# Side-chain substitutions in a minibinder against SoxZ

The target is the sulfur oxidation protein SoxZ from Campylobacterota.

Target sequence: MAKMKIKAKEKGGVVKVKAMFTSLMADKEESIKKGIKPEYIKYIVAKVNDAVVFEVSTSGFMSENPLVKFKFNGKSGDEITFTTIDNNEKTETGSEKIK

Starting minibinder sequence: SDPQVPPIFFRPSPVDDGEPDAVLQLNFKNVKSEKHAERIVKAMGKKNKKILKSLKILSLKDNKKKKAYDVIALAVLQNGAKVELQITFEKAKN

The two are predicted to dock like this:
Amino acid sequence: MAKMKIKAKEKGGVVKVKAMFTSLMADKEESIKKGIKPEYIKYIVAKVNDAVVFEVSTSGFMSENPLVKFKFNGKSGDEITFTTIDNNEKTETGSEKIK
Amino acid sequence: SDPQVPPIFFRPSPVDDGEPDAVLQLNFKNVKSEKHAERIVKAMGKKNKKILKSLKILSLKDNKKKKAYDVIALAVLQNGAKVELQITFEKAKN
């Protein structure tokens, strides 16, 4: 299963993005109850042409399998690249062509 | 430092089309009351004053089926961007 599912579509110079990340978002308390390692995304950044178009840091307070939606001024054909960082400093990267 | 109060850093380019520039889904656990949920939102606004112009609750509902308070809040960033926060405050177990 893919770690990221990214949809990005341009209409009239505005790109609308929907991205879902596969993560249990397990903090310390929940990990103890479930017998699992604490693991949660704490930081997400998206870039297009070396420019940040979305950035969020929420520690472990995003919902399980976090979904982010945002929009920015851009055009189809460009590539949007996401980077996530978890509480163990593990990074994940994923890209999608803007349609 | 209250572990129930996350920093929110957000850097969108505003797009003025009458809709929020971003939507975030947040989840808090062990929430004791409606007032506790309101205090968490207020604390979030205070802790993020450098990036937030305002943070306001738009709706708060006691969702008894989910055993949660469902909150919609609107964050207005210093750059003018509008972020809708969809927050689930899971009720504490008795």
């Amino acid at each position: 299963m893919a770690k990221m599912k990214i949809k990005a579509k341009e209409k009239g110079g505005v790109v609308k993005v929907k991205a879902m990340f596969t993560s249990l978002m397990a903090d310390k308390e929940e990990s103890i109850k479930k017998g699992i390692k604490p693991e949660y995304i704490k930081y997400i950044v998206a870039k297009v042409n070396d420019a940040v178009v979305f950035e969020v840091s929420t520690s472990g307070f995003m919902s399980e399998n976090p979904l982010v939606k945002f929009k920015f001024n851009g055009k189809s054909g460009d590539e949007i690249t996401f980077t996530t960082i978890d509480n163990n400093e593990k990074t994940e990267t994923g890209s999608e062509k803007i349609k | 430092s209250d572990p129930q109060v996350p920093p929110i850093f957000f850097r969108p380019s505003p797009v003025d089309d009458g809709e929020p520039d971003a939507v975030l889904q947040l989840n808090f656990k062990n929430v004791k009351s409606e007032k506790h949920a309101e205090r968490i939102v207020k604390a979030m606004g205070k802790k993020n004053k450098k990036i937030l112009k305002s943070l306001k609750i738009l709706s708060l509902k006691d969702n008894k089926k989910k055993k949660a308070y469902d909150v919609i809040a609107l964050a207005v960033l210093q750059n003018g961007a509008k972020v809708e926060l969809q927050i689930t405050f899971e009720k504490a177990k008795n």

All structures and binding effects described here come from computational prediction, and none has been measured.

Step 1. The starting sequence is the first working design, and it receives the mutation Leu26Arg. Leu26 lies in the binder's second strand, against target Met62. The variant is predicted to bind worse and is set aside. Arginine touches target Phe61 and Met62 and hydrogen bonds to the backbone of Gly60 and Phe61, but Phe61 loses its backbone hydrogen bond with binder Asn27 and its contact with binder Pro6. The long, charged side chain probably disturbs more than its new bonds repay.

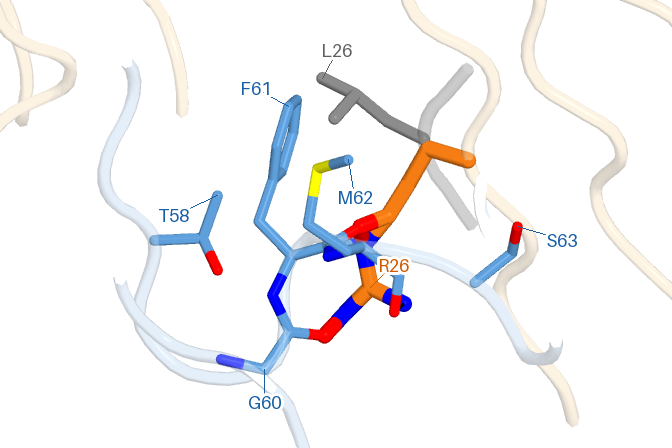
Leu26Arg, with the old side chain in gray, the new one in orange, and target residues including Gly60, Phe61 and Met62 in blue. These views use one predicted model apiece and draw its polar contacts as dashes; the text counts only contacts that most of the models share.

Step 2. Phe10His and Phe28Ile replace an aromatic residue in each of the binder's first two strands. Phe10 rests on target Phe54, and Phe28 on target Phe61. Predicted binding is worse, so the pair is dropped. His10 lies against target Phe70 instead, Ile28 has no lasting partner, binder Val15 leaves target Phe72, and binder Lys93 approaches the like-charged target Lys33. Reduced hydrophobic packing is a plausible cause, though the two mutations cannot be judged separately here.

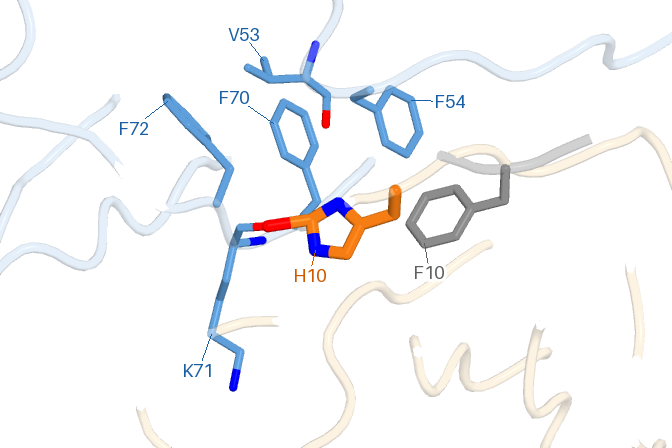
Phe10His near target Phe54, Phe70 and Phe72, with the old binder superposed on the new pose.

Step 3. Glu19Arg reverses the charge of a binder loop residue whose backbone hydrogen bonds to target Lys71. The variant is predicted to bind about as well as the working design, which stays unchanged. The hydrogen bond disappears and arginine sits near the positive charge of target Lys16, yet neither seems to cost much, perhaps because the loop can adjust.

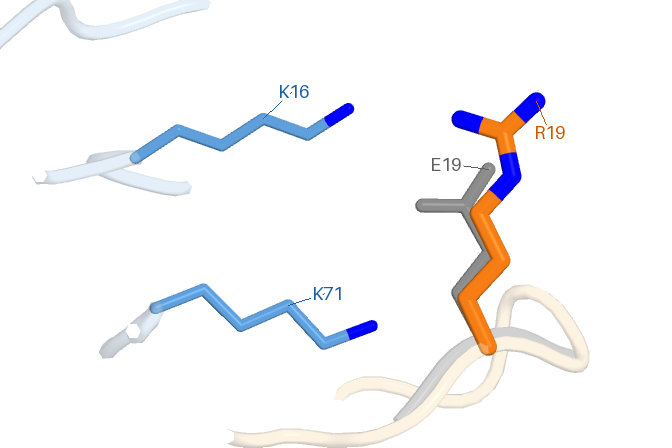
Glu19Arg with target Lys16 and Lys71.

Step 4. Glu19Lys is combined with Asn27Asp. Glu19 bonds through its backbone to target Lys71, while Asn27, in the second strand, pairs with the backbone of target Phe61 and touches Ser63. Predicted binding hardly moves, and neither mutation is kept. Lys19 only grazes target Lys71, Asp27 gives up the Ser63 contact, and binder Leu24 loses target Phe54. The backbone bond to Phe61 survives, which suggests that it matters more than the side-chain amide at position 27.

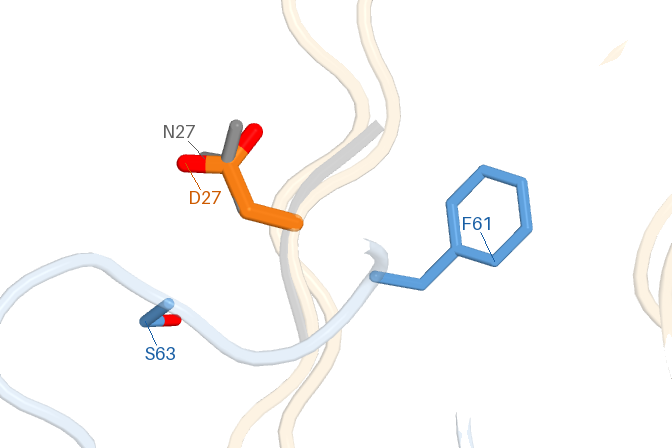
Asn27Asp with target Phe61 and Ser63.

Step 5. Pro14Gln replaces a binder loop proline that only just reaches target Asn73. There is no appreciable change in predicted binding, and proline stays. Glutamine makes the same marginal contact, so this position appears to contribute little with either side chain.

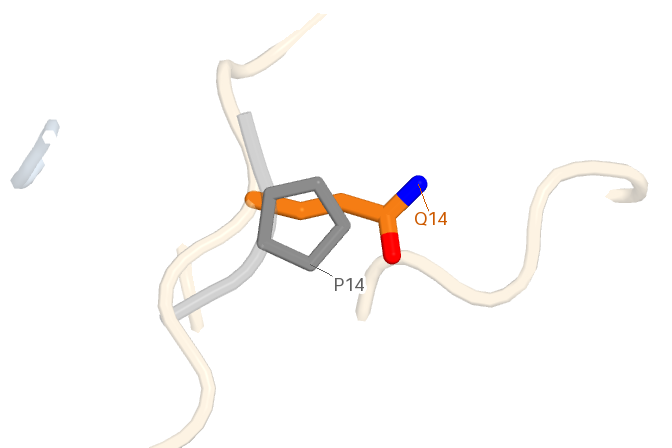
Pro14Gln, with no target residue near enough to be drawn.

Step 6. Asp17Glu and Glu19Arg alter two binder loop residues that meet target Lys71, the former through a salt bridge and the latter through its backbone. The variant is predicted to bind much as before and is not adopted. Glu17 keeps the negative charge but finds no consistent partner, and Arg19 merely brushes Lys71. The salt bridge seems dispensable, as ion pairs often are when water competes for them.

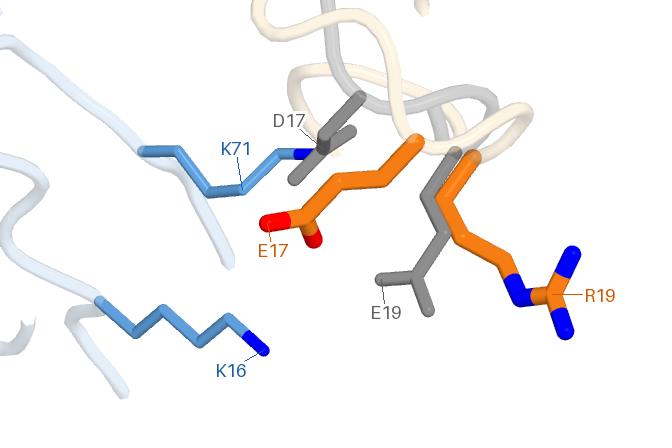
Asp17Glu and Glu19Arg with target Lys16 and Lys71.

Step 7. Phe10Asp puts a short acidic side chain in place of the first-strand ring that contacts target Phe54. This design is predicted to bind worse and is discarded. Aspartate makes no stable contact, and the binder shifts. Its Pro3 and Pro14 now meet target Tyr43 and Val14, and its Gln25 pairs with the backbone of target Leu67, but packing contacts with target Phe61, Met62 and Phe72 are lost. A carboxylate is costly to strip of water and probably suits this nonpolar neighborhood poorly.

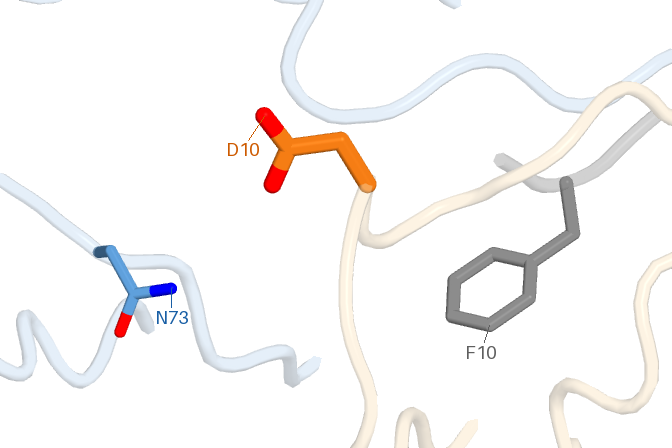
Phe10Asp and target Asn73, with the old binder superposed on the new pose.

Step 8. Val15Tyr enlarges a binder loop residue nestled against target Val14, Lys71 and Phe72. The binding prediction is essentially unchanged, so valine remains. Tyrosine preserves these contacts and hydrogen bonds to target Asn73, including its backbone, while binder Phe10 gains contact with target Glu55. The site appears to have room for a ring, but the added bonds may only replace those made with water.

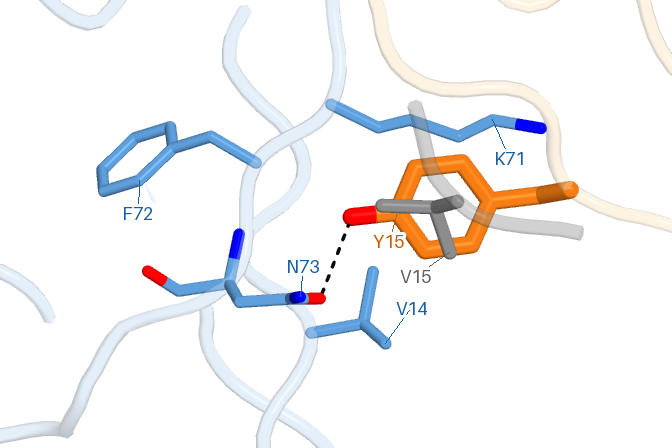
Val15Tyr with target Val14, Lys71, Phe72 and Asn73.

Step 9. Phe9Ser and Ala22Gln change the first and second strands together. Binder Phe9 shares a backbone hydrogen bond with target Val56, and Ala22 sits against target Phe70. The pair is predicted to bind far worse and is rejected. Ser9 loses the backbone bond and scarcely reaches Val56, while Gln22 contacts both target Phe54 and Phe70. Weaker strand pairing, crowding by glutamine, or both could be responsible.

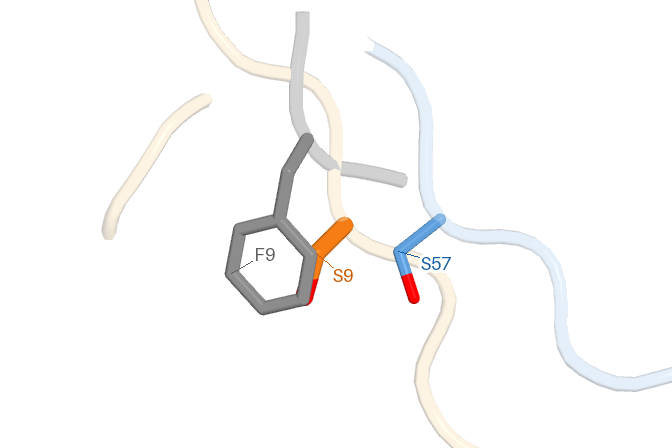
Phe9Ser with target Ser57.

Step 10. Asp17Lys and Pro20Asp modify the binder loop beside target Lys71, which forms a salt bridge with Asp17 and a hydrogen bond with the Pro20 backbone. Predicted binding is far worse, and the working design stands. The variant cannot be placed reliably on the target, so its contacts offer no explanation. Charge repulsion at position 17 and loss of proline's rigidity just before the second strand are both possibilities.

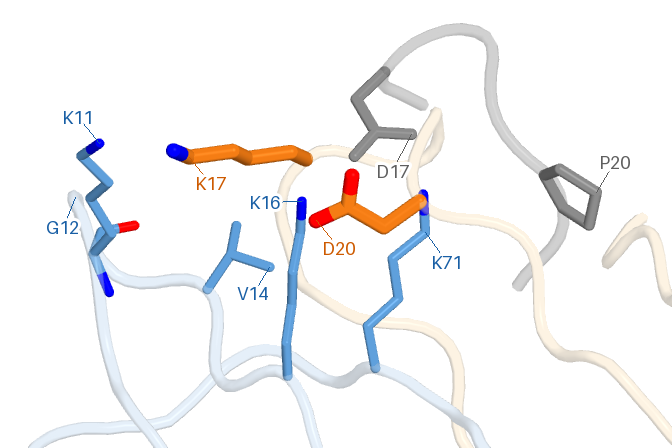
Asp17Lys and Pro20Asp, superposed on the earlier design's pose, near target Lys11, Lys16 and Lys71.

Step 11. Ala22Pro changes the second-strand residue facing target Phe70. The mutant is predicted to bind far worse and is not kept. No dependable bound arrangement emerges, leaving the reason to inference. Proline lacks an amide hydrogen and fits poorly within a regular strand, so it may distort the segment where binder Asp21 and Val23 pair with the backbone of target Lys71 and Lys69.

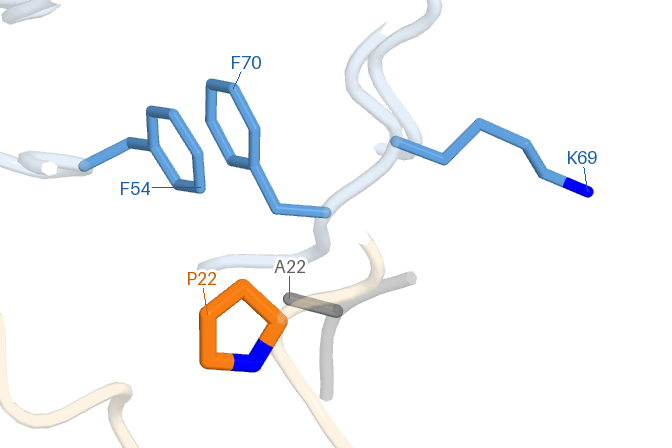
Ala22Pro with target Phe54, Lys69 and Phe70.

Step 12. Pro12Gln replaces a loop proline just after the binder's first strand, where it makes glancing contact with target Val53. The variant is predicted to bind better and becomes the working design. Gln12 only brushes target Lys71, so direct contacts do not explain the gain. Releasing proline's backbone constraint may allow the adjoining strand and loop to settle more comfortably.

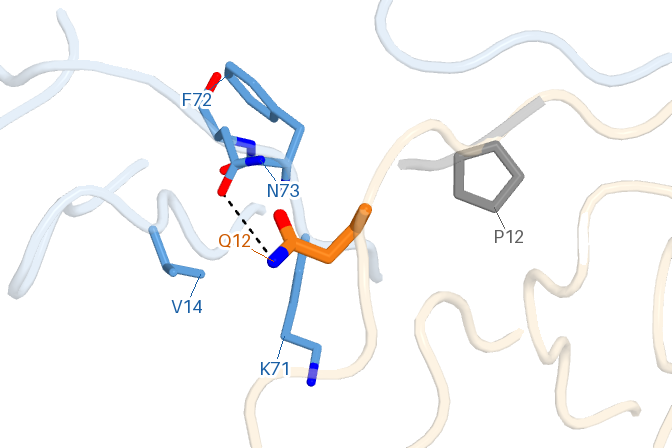
Pro12Gln near target Val14, Lys71, Phe72 and Asn73, with the old binder superposed on the new pose.

Step 13. Val15Lys is made in the design carrying Gln12, where binder Val15 touches target Val14 and Lys71. Worse binding is predicted, and valine is retained. Lysine keeps both contacts and adds packing and a hydrogen bond with target Asn73. Since the bulky tyrosine is tolerated in step 8, the likelier difficulty is a positive charge held directly against target Lys71.

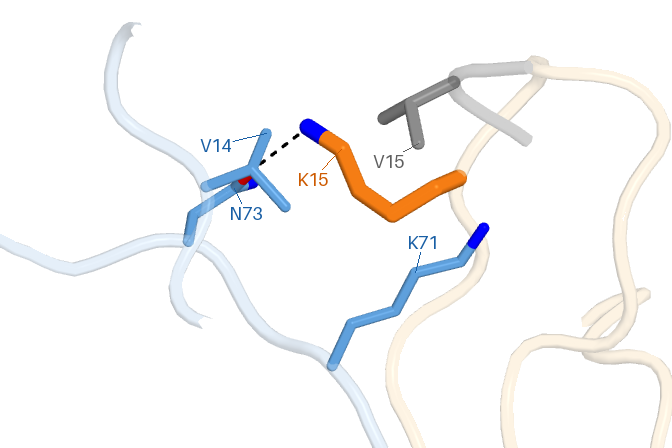
Val15Lys with target Val14, Lys71 and Asn73.

Step 14. Phe10Ile changes a first-strand residue that, in the current working design, has no persistent contact with the target. The result is predicted to bind better, and Ile10 is carried forward with Gln12. Isoleucine lightly touches target Glu55 and Val56, and binder Leu24 gains packing against Val56. Unlike the histidine and aspartate tried earlier, isoleucine is hydrophobic and β-branched, so it may steady the strand and help nearby residues fit.

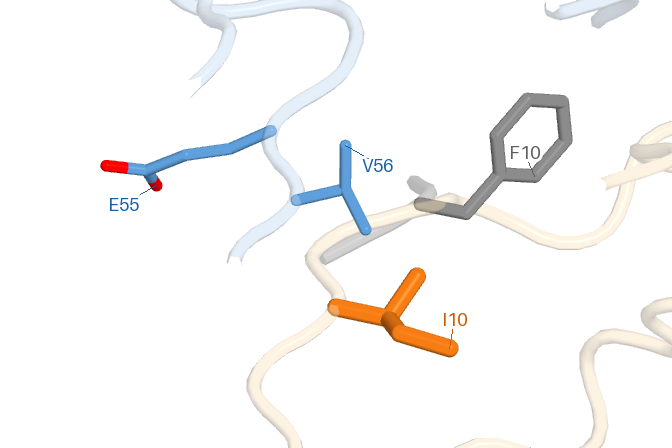
Phe10Ile near target Glu55 and Val56, with the old binder superposed on the new pose.

Step 15. Ala22Ser adds a hydroxyl to the small second-strand side chain on target Phe70. Predicted binding stays level, and alanine is kept. Serine maintains the contact, while binder Gln12 comes to rest against target Phe54. Taken with steps 9 and 11, this suggests that a small residue compatible with the strand is sufficient here.

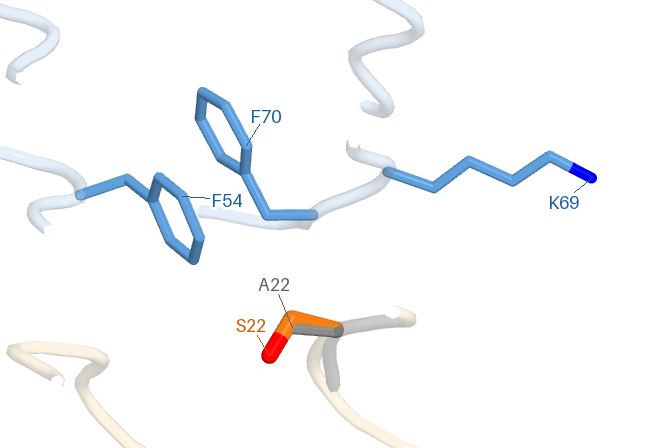
Ala22Ser with target Phe54, Lys69 and Phe70.

Step 16. Leu24Glu introduces a charge in the second strand, where leucine lies against target Val56 and Val68. The variant is predicted to bind far worse and is abandoned. Glutamate still reaches Val56 but loses Val68, and binder Leu26 separates from target Met62. Placing a carboxylate against two valines probably carries a large desolvation cost and loosens the neighboring packing.

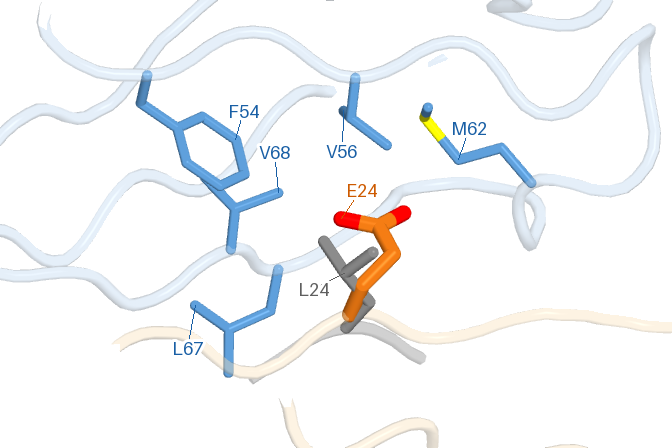
Leu24Glu among target Phe54, Val56, Met62, Leu67 and Val68.

Step 17. Ile8Leu moves the branch point of a binder loop side chain that touches target Thr58. The two versions are predicted to bind about equally, so the working design is unaltered. Leucine also rests on Thr58, and its similar size and hydrophobicity presumably let it serve the same purpose.

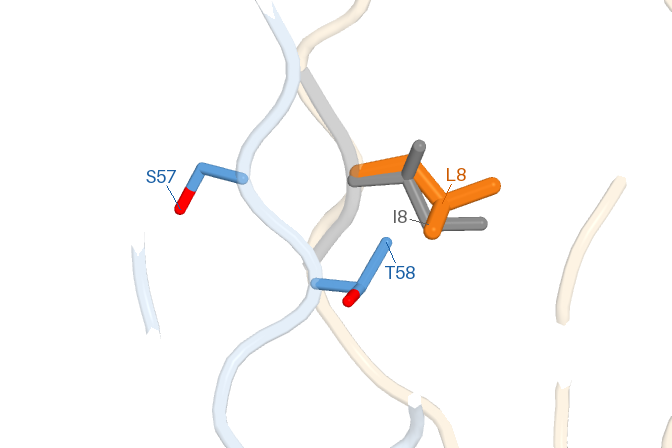
Ile8Leu with target Ser57 and Thr58.

Step 18. Ile8Leu is now paired with Phe28Ile. Binder Ile8 contacts target Thr58, and Phe28, in the second strand, contacts target Phe61. This combination is predicted to bind better, and both mutations enter the working design. Leu8 only skims target Ser57 and Thr58, while Ile28 holds on to Phe61. Binder Leu26 loses target Thr58, but binder Pro7 gains a backbone hydrogen bond to it and packs against target Ser59 and Phe61. Because Ile8Leu alone is neutral, the gain seems to require Ile28, possibly in cooperation with Leu8. The smaller side chain may let the Pro7 loop approach. Phe28Ile also appears in step 2, with His10 and a different outcome, so a mutation should not be judged from one pairing.

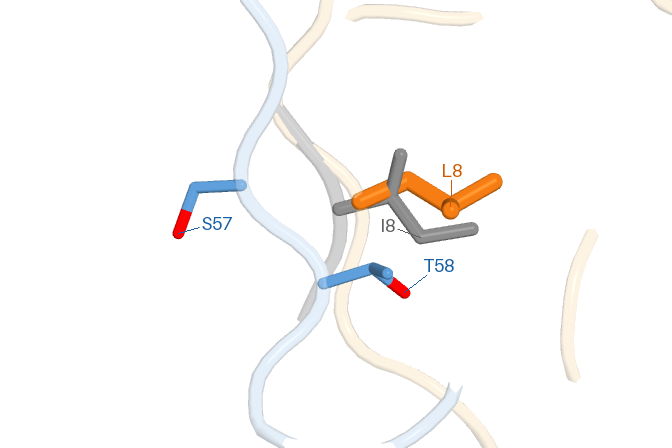
Ile8Leu in the double mutant, with target Ser57 and Thr58.

Step 19. Pro20Trp places a large ring system at the binder loop position whose backbone hydrogen bonds to target Lys71. Predicted binding is about the same, and proline stays. Tryptophan preserves the bond and lies against target Lys69 and Lys71. Contact with these flexible side chains may be worth little, or may be offset by the loss of proline's rigidity.

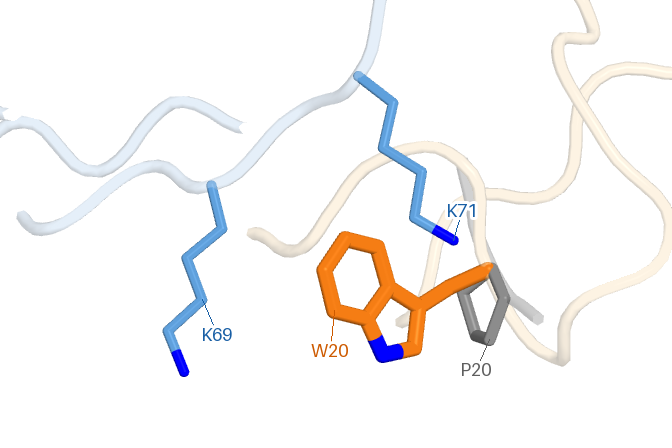
Pro20Trp with target Lys69 and Lys71.

The best design overall is that of step 18, which carries Ile8Leu, Phe10Ile, Pro12Gln and Phe28Ile. It is predicted to bind far better than the starting design, and its interface is modelled with confidence.

Final sequence: SDPQVPPLFIRQSPVDDGEPDAVLQLNIKNVKSEKHAERIVKAMGKKNKKILKSLKILSLKDNKKKKAYDVIALAVLQNGAKVELQITFEKAKN

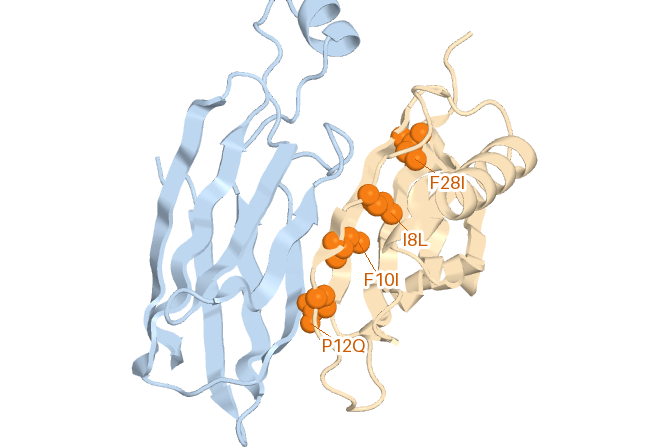
The final complex, with the target in pale blue, the binder in pale orange, and side chains that differ from the start as orange spheres.

Against SoxZ, the predictions favor a binder that pairs two strands with the target's backbone. In the final model, binder Phe9 and Arg11 bond in this way with target Ser57 and Glu55, while binder Asp21, Val23, Gln25 and Asn27 bond with target Lys71, Lys69, Ser63 and Phe61. The second strand is best served by a small residue at 22 against target Phe70, leucine at 24 against Phe54, Val56 and Val68, and hydrophobic residues at 26 and 28 around Phe61 and Met62. Binder Pro6 and Pro7 also cover Phe61. Elsewhere in the binder, the predictions favor isoleucine at 10, glutamine over proline at 12, and an uncharged residue at 15. Salt bridges join binder Arg11 to target Glu55 and binder Lys29 to target Asp27 and Glu30, although no step tests their value.

The predictions disfavor acidic residues at binder positions 10 and 24, basic residues at 15 and 26, and proline at 22, along with the pairs Phe9Ser with Ala22Gln and Asp17Lys with Pro20Asp. Positions 14 and 19 tolerate the substitutions tried, and extra contacts from large rings at 15 or 20 bring no clear gain. Predicted binding appears to depend chiefly on keeping the strands paired and their hydrophobic contacts free of charge.